Side-chain choices for a minibinder against a Swt1-like HEPN protein

A glutamate on one helix of the target held three consecutive residues of the starting binder by hydrogen bonds, right beside a hydrophobic patch. That target was a bacterial Swt1-like HEPN domain-containing protein.

Target sequence: MTDIRKDLRDYMFRGLMFESEAGQFQAAGIQVGADHSQAEERLLSEALAPFGVSRRNGALEMARLYAVLHCFENEVRSLIRETLEEKEGPEWANKLPAKIKQHAESRQKTAFDDSWLEGEKSDILGFVDFGQLASIILESWKHFEALMPSQHWLKQRMDELEKARNFIAHNRMLLPSEFQRIYMYVADWNRVIGL

Starting binder, 88 residues: MSEEEVLIEVTKLIAQLPSVLLRVLLRKILFDSESIDELIEGVKEFIKENEELLAKTEDPGKRERLKNAIEIGKKILEILEKYARENS

This is the structural model for those sequences.
Amino acid sequence: MTDIRKDLRDYMFRGLMFESEAGQFQAAGIQVGADHSQAEERLLSEALAPFGVSRRNGALEMARLYAVLHCFENEVRSLIRETLEEKEGPEWANKLPAKIKQHAESRQKTAFDDSWLEGEKSDILGFVDFGQLASIILESWKHFEALMPSQHWLKQRMDELEKARNFIAHNRMLLPSEFQRIYMYVADWNRVIGL
Amino acid sequence: MSEEEVLIEVTKLIAQLPSVLLRVLLRKILFDSESIDELIEGVKEFIKENEELLAKTEDPGKRERLKNAIEIGKKILEILEKYARENS
Repeated sequence: MTDIRKDLRDYMFRGLMFESEAGQFQAAGIQVGADHSQAEERLLSEALAPFGVSRRNGALEMARLYAVLHCFENEVRSLIRETLEEKEGPEWANKLPAKIKQHAESRQKTAFDDSWLEGEKSDILGFVDFGQLASIILESWKHFEALMPSQHWLKQRMDELEKARNFIAHNRMLLPSEFQRIYMYVADWNRVIGL
Repeated sequence: MSEEEVLIEVTKLIAQLPSVLLRVLLRKILFDSESIDELIEGVKEFIKENEELLAKTEDPGKRERLKNAIEIGKKILEILEKYARENS
């Protein structure tokens, strides 16, 4: 079992990330049924058709990377919420660092004004910046230390992923090696923590 | 079924858990175990702890997450115990 355990960890990450060969985009939580998936693909194709091929292809590559980061970031939010609920009880949000809580509440209030954008607004962690997620874990480290190798390991990974996320948010292209490094960080995170 | 195939099936079952925390905890049991027997005991403890939490939990959403984790844990245990009997 010793040698197979290491190979199993490598296989598990490959299997979890790529097990559904046809469904990598579907695994990002886009569709529930086949009819919805086809309709959304058609809409996307029509919306992209006016743009040059090189720009479309680059944007779609960055969109695939964003899907990975989107899943990762929201899995981290869920881990934080579930851990703090378990350890601090139903009023866990009151234990968030005050400046982070205040900032998130302000953004949440702005999102509740009358606008056509009515997506999920009730989860305060949805209004916390990616870099602030690491700070929340560090401020409550006693609750997370059994789940993670060290504070340094956490901060290193989150800082690098934040840089990549911000680069993508500014619609900038990454180099192929930078794509691979981000995938490696996400894979290594899942391997160590089990997200 | 080989040991590798059994552990792959366990990995697939763990991935079906919707609770991120419970998925993380069960994966740590898988990765920290050095033998099938140790993994069996880890999964048994996981099931027991979640059954105890379920008995104390009133929130319907949390109850559903705990029930799902217990069900998945029992499926994993069944696979592991069958393998252990056949290869002891």

Every structure here came from a model, and every effect on binding was predicted from those structures rather than measured.

The glutamate was target Glu82, and it met the binder where its second helix began. Each variant was built on the best design so far and compared with it. Replacements were always in the binder, and the residues they touched were the target's.

The first variant changed leucine 7 to methionine, arginine 23 to asparagine and phenylalanine 31 to tryptophan. Leu7 had rested on target Leu8, Arg23 had paired with Glu75, and Phe31 had lain against Arg9 and Met12. The variant ranked lower and could not be placed reliably. Losing a salt bridge may have contributed, since asparagine is short and neutral.

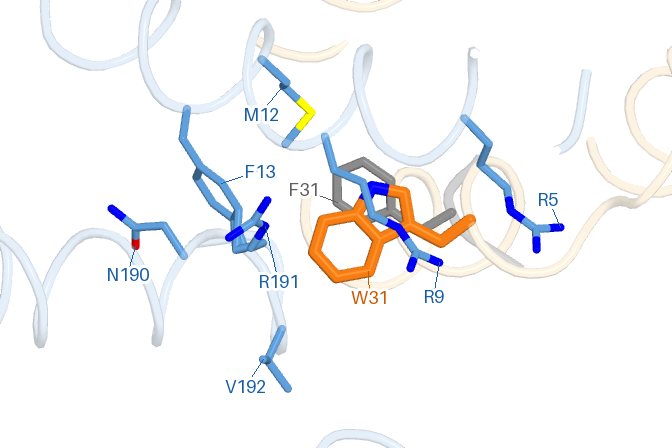
Phenylalanine 31 to tryptophan is overlaid on the earlier pose near target Arg9 and Met12, with the old side chain gray, the new orange and target residues blue. Dashes in these pictures mark polar contacts in a single prediction; the text follows the consensus of the predictions, so the two can differ.

Next came threonine 11 to valine, asparagine 50 to arginine and lysine 62 to arginine. Thr11 had touched target Met12, Asn50 had no steady partner, and Lys62 had paired with Glu86. This combination came out ahead in the prediction and was carried forward. Arg50 took over Glu86, Arg62 paired with Glu85, and Val11 only grazed Leu8. An extra positive charge plausibly suited this acidic stretch, though no replacement was isolated.

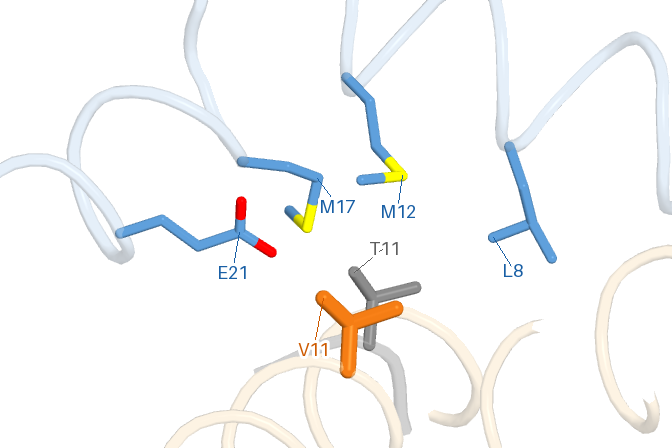
Threonine 11 to valine is shown with target Leu8 and Met12.

Leucine 7 to phenylalanine, lysine 28 to glutamate and leucine 53 to glycine followed. Leu7 had contacted target Ile4 and Leu8, Lys28 had met Leu147, and Leu53 had met Glu86. Predicted affinity decreased sharply, with no dependable pose. Added bulk, a reversed charge or a helix-loosening glycine could each have been responsible.

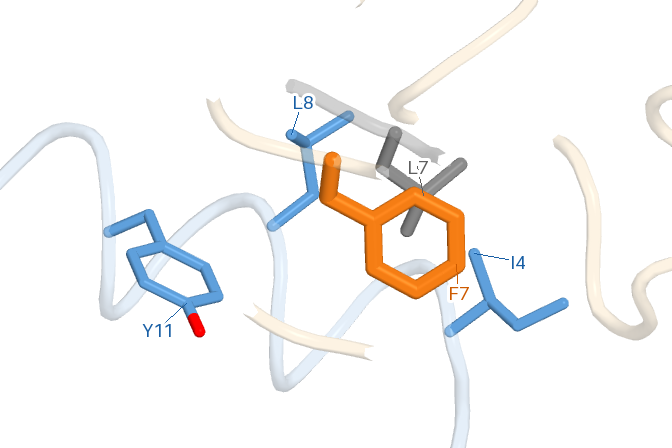
Leucine 7 to phenylalanine appears beside target Ile4, Leu8 and Tyr11.

Another variant combined lysine 28 to isoleucine, serine 35 to alanine and isoleucine 36 to valine. The lysine had leaned on target Leu147, while the others only brushed Met1. The calculation strongly disfavored it and left its placement uncertain. Lys28, the most engaged of the three, was the natural suspect.

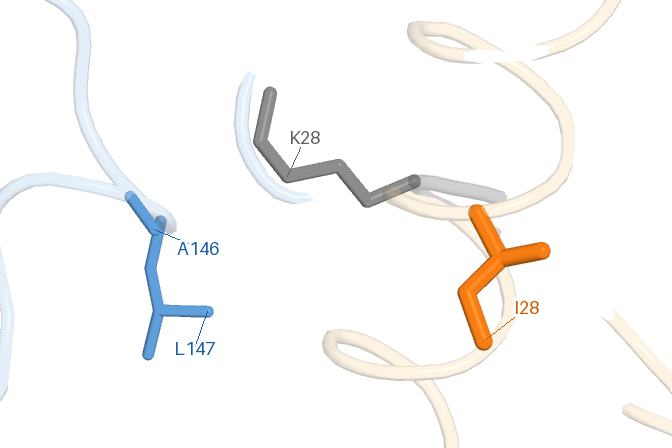
Lysine 28 to isoleucine is overlaid on the earlier pose near target Ala146 and Leu147.

Leucine 22 to alanine shortened a second-helix residue that scarcely reached target Glu82. It ranked far lower, without a reliable pose. So faint a contact did not explain that; perhaps the leucine supported the binder's own fold.

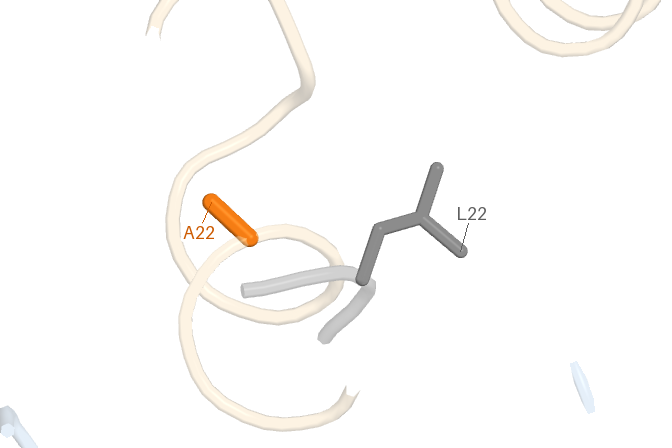
Leucine 22 to alanine is shown with no target residue close enough to draw.

Then came valine 11 to threonine, aspartate 32 to asparagine and glutamate 34 to lysine. The old residues had made only glancing contacts, Val11 with target Leu8 and the acidic pair around Arg5. Predicted affinity increased, making this the best design so far. Thr11 regained Met12, and binder Lys28 added a hydrogen bond to the backbone of target Leu147. Positions 32 and 34 stayed peripheral, and the credit could not be divided.

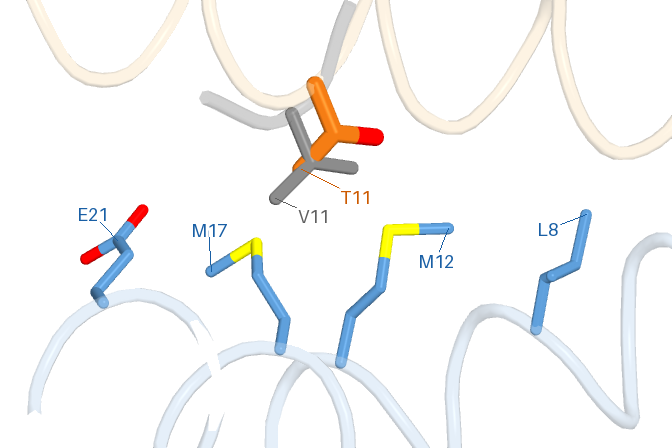
Valine 11 to threonine is drawn with target Leu8 and Met12.

Leucine 39 to isoleucine altered a third-helix position with no steady target contact. The ranking hardly moved, and leucine stayed. Isoleucine found no partner either, consistent with a conservative replacement outside the interface.

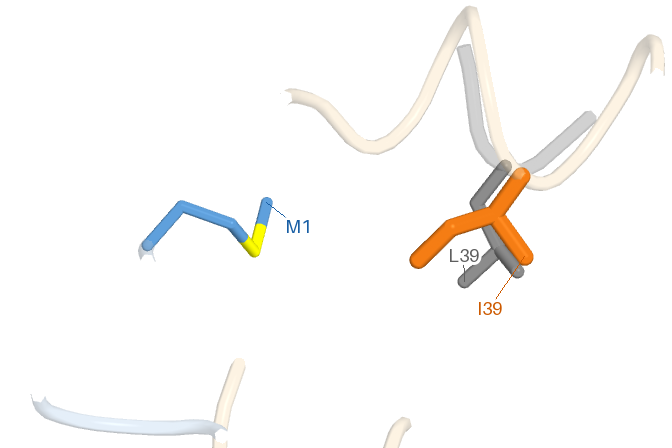
Leucine 39 to isoleucine appears with target Met1.

The next variant carried serine 19 to tyrosine, lysine 28 to phenylalanine and phenylalanine 31 to glutamate. Ser19 had hydrogen-bonded to target Glu82, and Lys28 to the backbones of Leu147 and Val192, while Phe31 had covered Arg5, Arg9 and Met12. It came out far behind in the prediction, with no trustworthy pose. Phenylalanine cannot supply lysine's hydrogen bonds, and tyrosine may have been too large for serine's place.

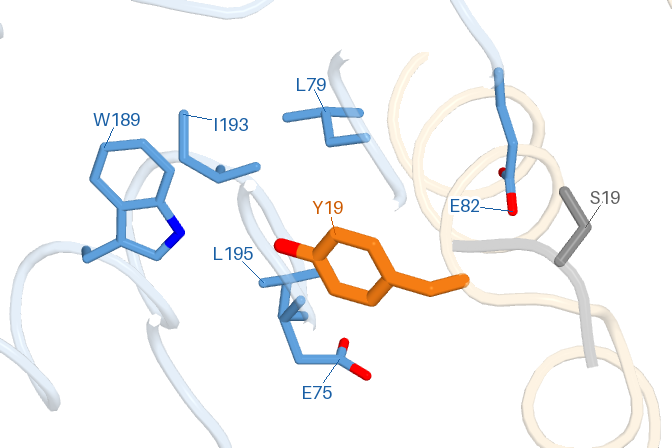
Serine 19 to tyrosine is overlaid on the earlier pose near target Leu79 and Glu82.

Glutamate 4 to valine came with leucine 30 to tyrosine and serine 33 to tryptophan. Glu4 had touched target Ile4, Leu30 had skimmed Arg5, and the backbone of Ser33 had hydrogen-bonded to that arginine. The variant ranked much lower, and its position was unresolved. Two large aromatics may have crowded the target's first helix.

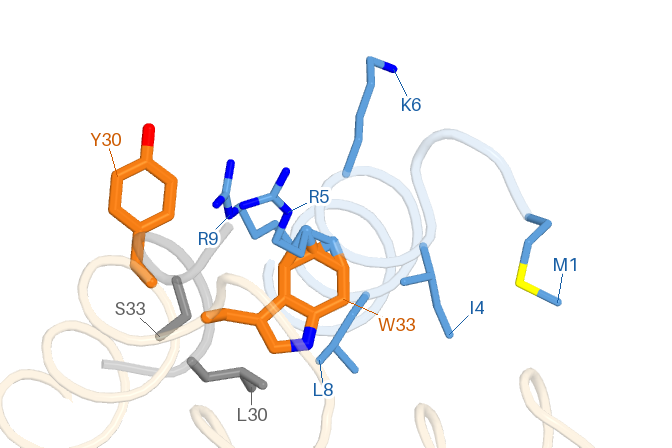
Serine 33 to tryptophan and leucine 30 to tyrosine are shown near target Arg5, Leu8 and Arg9.

Valine 20 to asparagine was tried alone. The valine had nestled against target Ser78 and Leu79, its backbone bonded to Glu82. Predicted affinity decreased steeply, and no convincing pose emerged. A polar amide was probably a poor match for this partly hydrophobic spot.

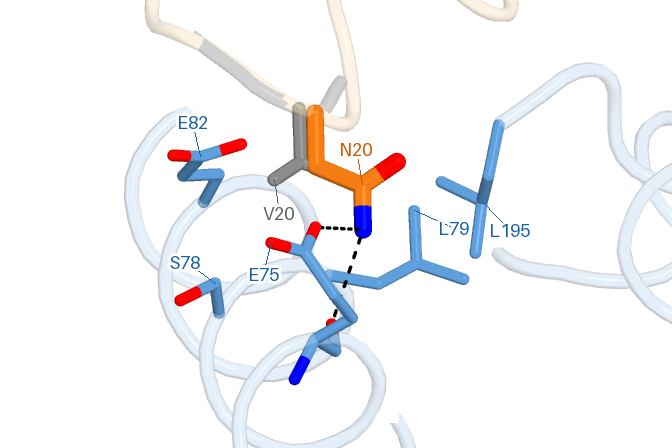
Valine 20 to asparagine appears with target Ser78, Leu79 and Glu82.

Glutamate 4 to aspartate trimmed the side chain lying against target Ile4. The calculation had no real preference, so glutamate remained. Aspartate lost the contact, suggesting that it mattered little.

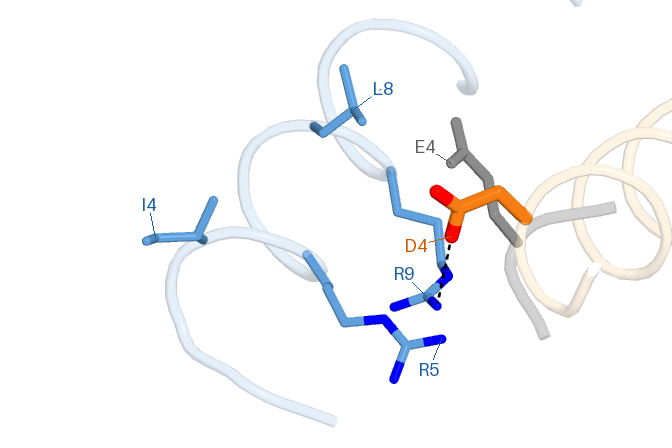
Glutamate 4 to aspartate is drawn near target Ile4 and Arg5.

Isoleucine 36 to leucine reshaped a residue that by now rested on target Met1. It ranked about level and was not kept. Leucine made no lasting contact, so touching the target's first residue seemed dispensable.

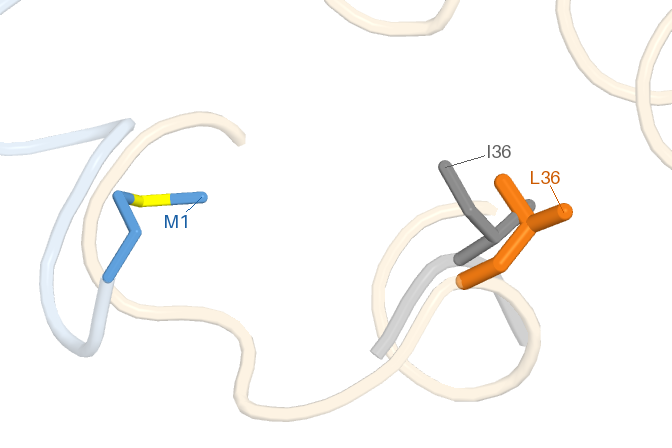
Isoleucine 36 to leucine is shown with target Met1.

Phenylalanine 31 to arginine replaced the ring lying across target Arg5, Arg9 and Met12. Predicted affinity was essentially unchanged, and phenylalanine stayed. The binder shifted, with Arg31 hydrogen-bonding to the backbone of target Arg191, which may have offset the lost packing.

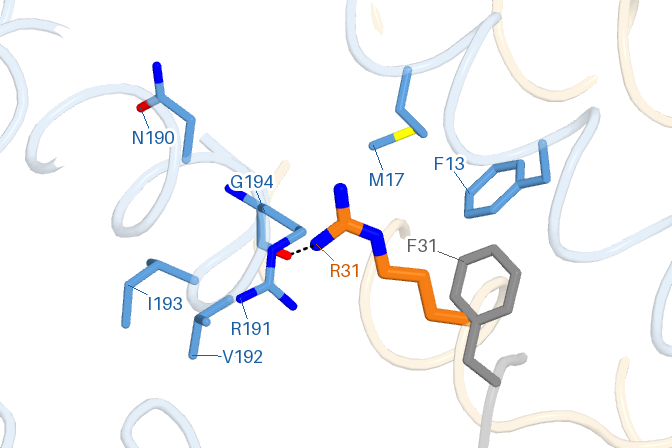
Phenylalanine 31 to arginine appears near target Phe13 and Arg191.

Valine 20 to leucine, arginine 27 to lysine and isoleucine 36 to leucine came together. Val20 had contacted target Ser78, Leu79 and Glu82, Arg27 had bonded to the backbone of Gly194, and Ile36 had touched Met1. The set was disfavored by the calculation. Leu20 lay against Glu75 and Leu79 without the Glu82 bond, and Lys27 bonded to the Arg191 backbone instead. Because Leu36 alone had been neutral, the other two likely bore the cost.

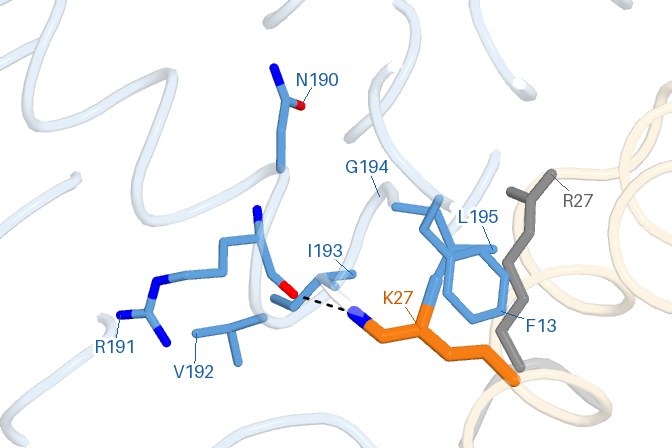
Arginine 27 to lysine is drawn with target Arg191, Gly194 and Leu195.

Lysine 28 to arginine was joined by lysine 34 to aspartate and arginine 50 to asparagine. Lys28 had bonded to the target backbone at Leu147 and Val192, Lys34 had grazed Met1 and Arg5, and Arg50 had paired with Glu86. This variant came out behind in the prediction. Arg28 bonded instead to the backbones of Ala146 and Ile193, and Asn50 lost the salt bridge. Either could have mattered, while Asp34 remained marginal.

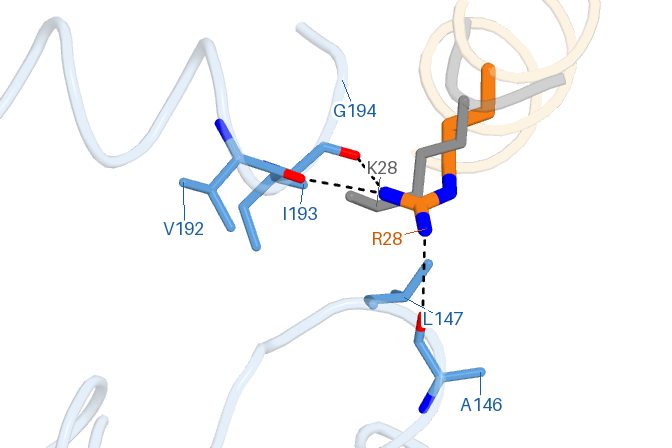
Lysine 28 to arginine is shown among target Ala146, Leu147 and Ile193.

Arginine 62 to phenylalanine changed a fourth-helix residue that had formed a salt bridge with target Glu85. The calculation strongly favored it, and it became the best design so far. The ring lay across Glu85 and Glu86, while binder Leu21 gained contact with target Thr83, and binder Arg65 with target Glu82. Glutamates have nonpolar stems, and covering them may have outweighed both the lost salt bridge and the new closeness of binder Asp59 to like-charged Glu85.

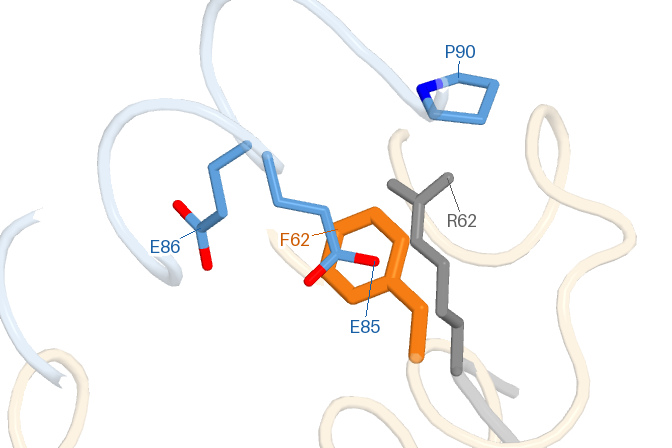
Arginine 62 to phenylalanine appears beside target Glu85, Glu86 and Pro90.

Phenylalanine 62 to tryptophan enlarged the ring resting on those two glutamates. It ranked far lower. Tryptophan kept both contacts and reached target Gly89, so the contacts did not explain the drop. The larger ring may have fitted less comfortably.

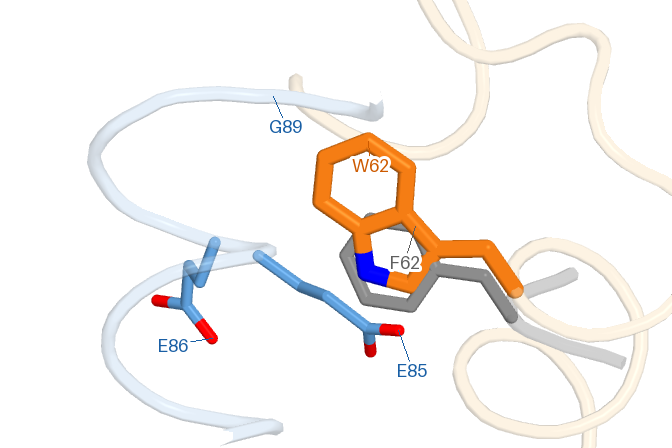
Phenylalanine 62 to tryptophan appears beside target Glu85, Glu86 and Gly89.

The best design overall was the Phe62 variant, which also retained Asn32, Lys34 and Arg50. It ranked far higher than the start, and its interface was predicted with confidence.

Final sequence: MSEEEVLIEVTKLIAQLPSVLLRVLLRKILFNSKSIDELIEGVKEFIKEREELLAKTEDPGFRERLKNAIEIGKKILEILEKYARENS

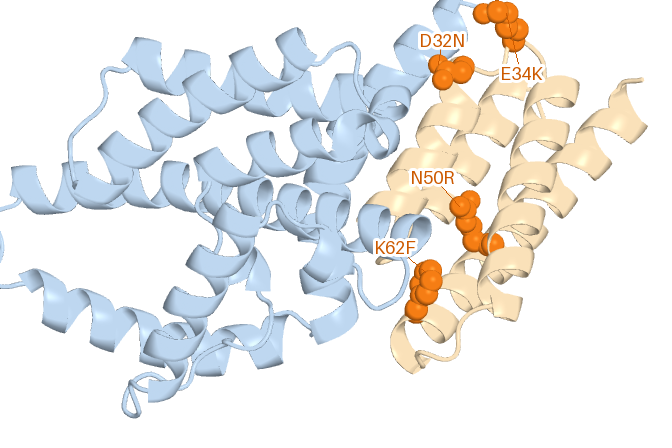
The final complex shows the target in pale blue and the binder in pale orange, with side chains that differ from the start as orange spheres.

The predictions favored a binder anchored around its second helix. Binder Ser19 and the backbones of Val20 and Leu21 held target Glu82, with those two hydrophobic side chains against target Leu79. Binder Arg23 paired with target Glu75, and binder Val24 covered target Ile193 and Leu195. Binder Arg27 and Lys28 offered long hydrogen-bond donors to the target's backbone. Every variant replacing Lys28 fell behind, although none changed it alone.

Along target Glu85 and Glu86, the favored arrangement mixed charge with packing, using binder arginines at 50 and 65 and phenylalanine at 62, the clearest single gain. On the other flank, binder Leu7, Thr11 and Phe31 covered the target's first helix, though position 31 also tolerated arginine. The calculations argued most directly against asparagine at binder position 20, alanine at 22 and tryptophan at 62.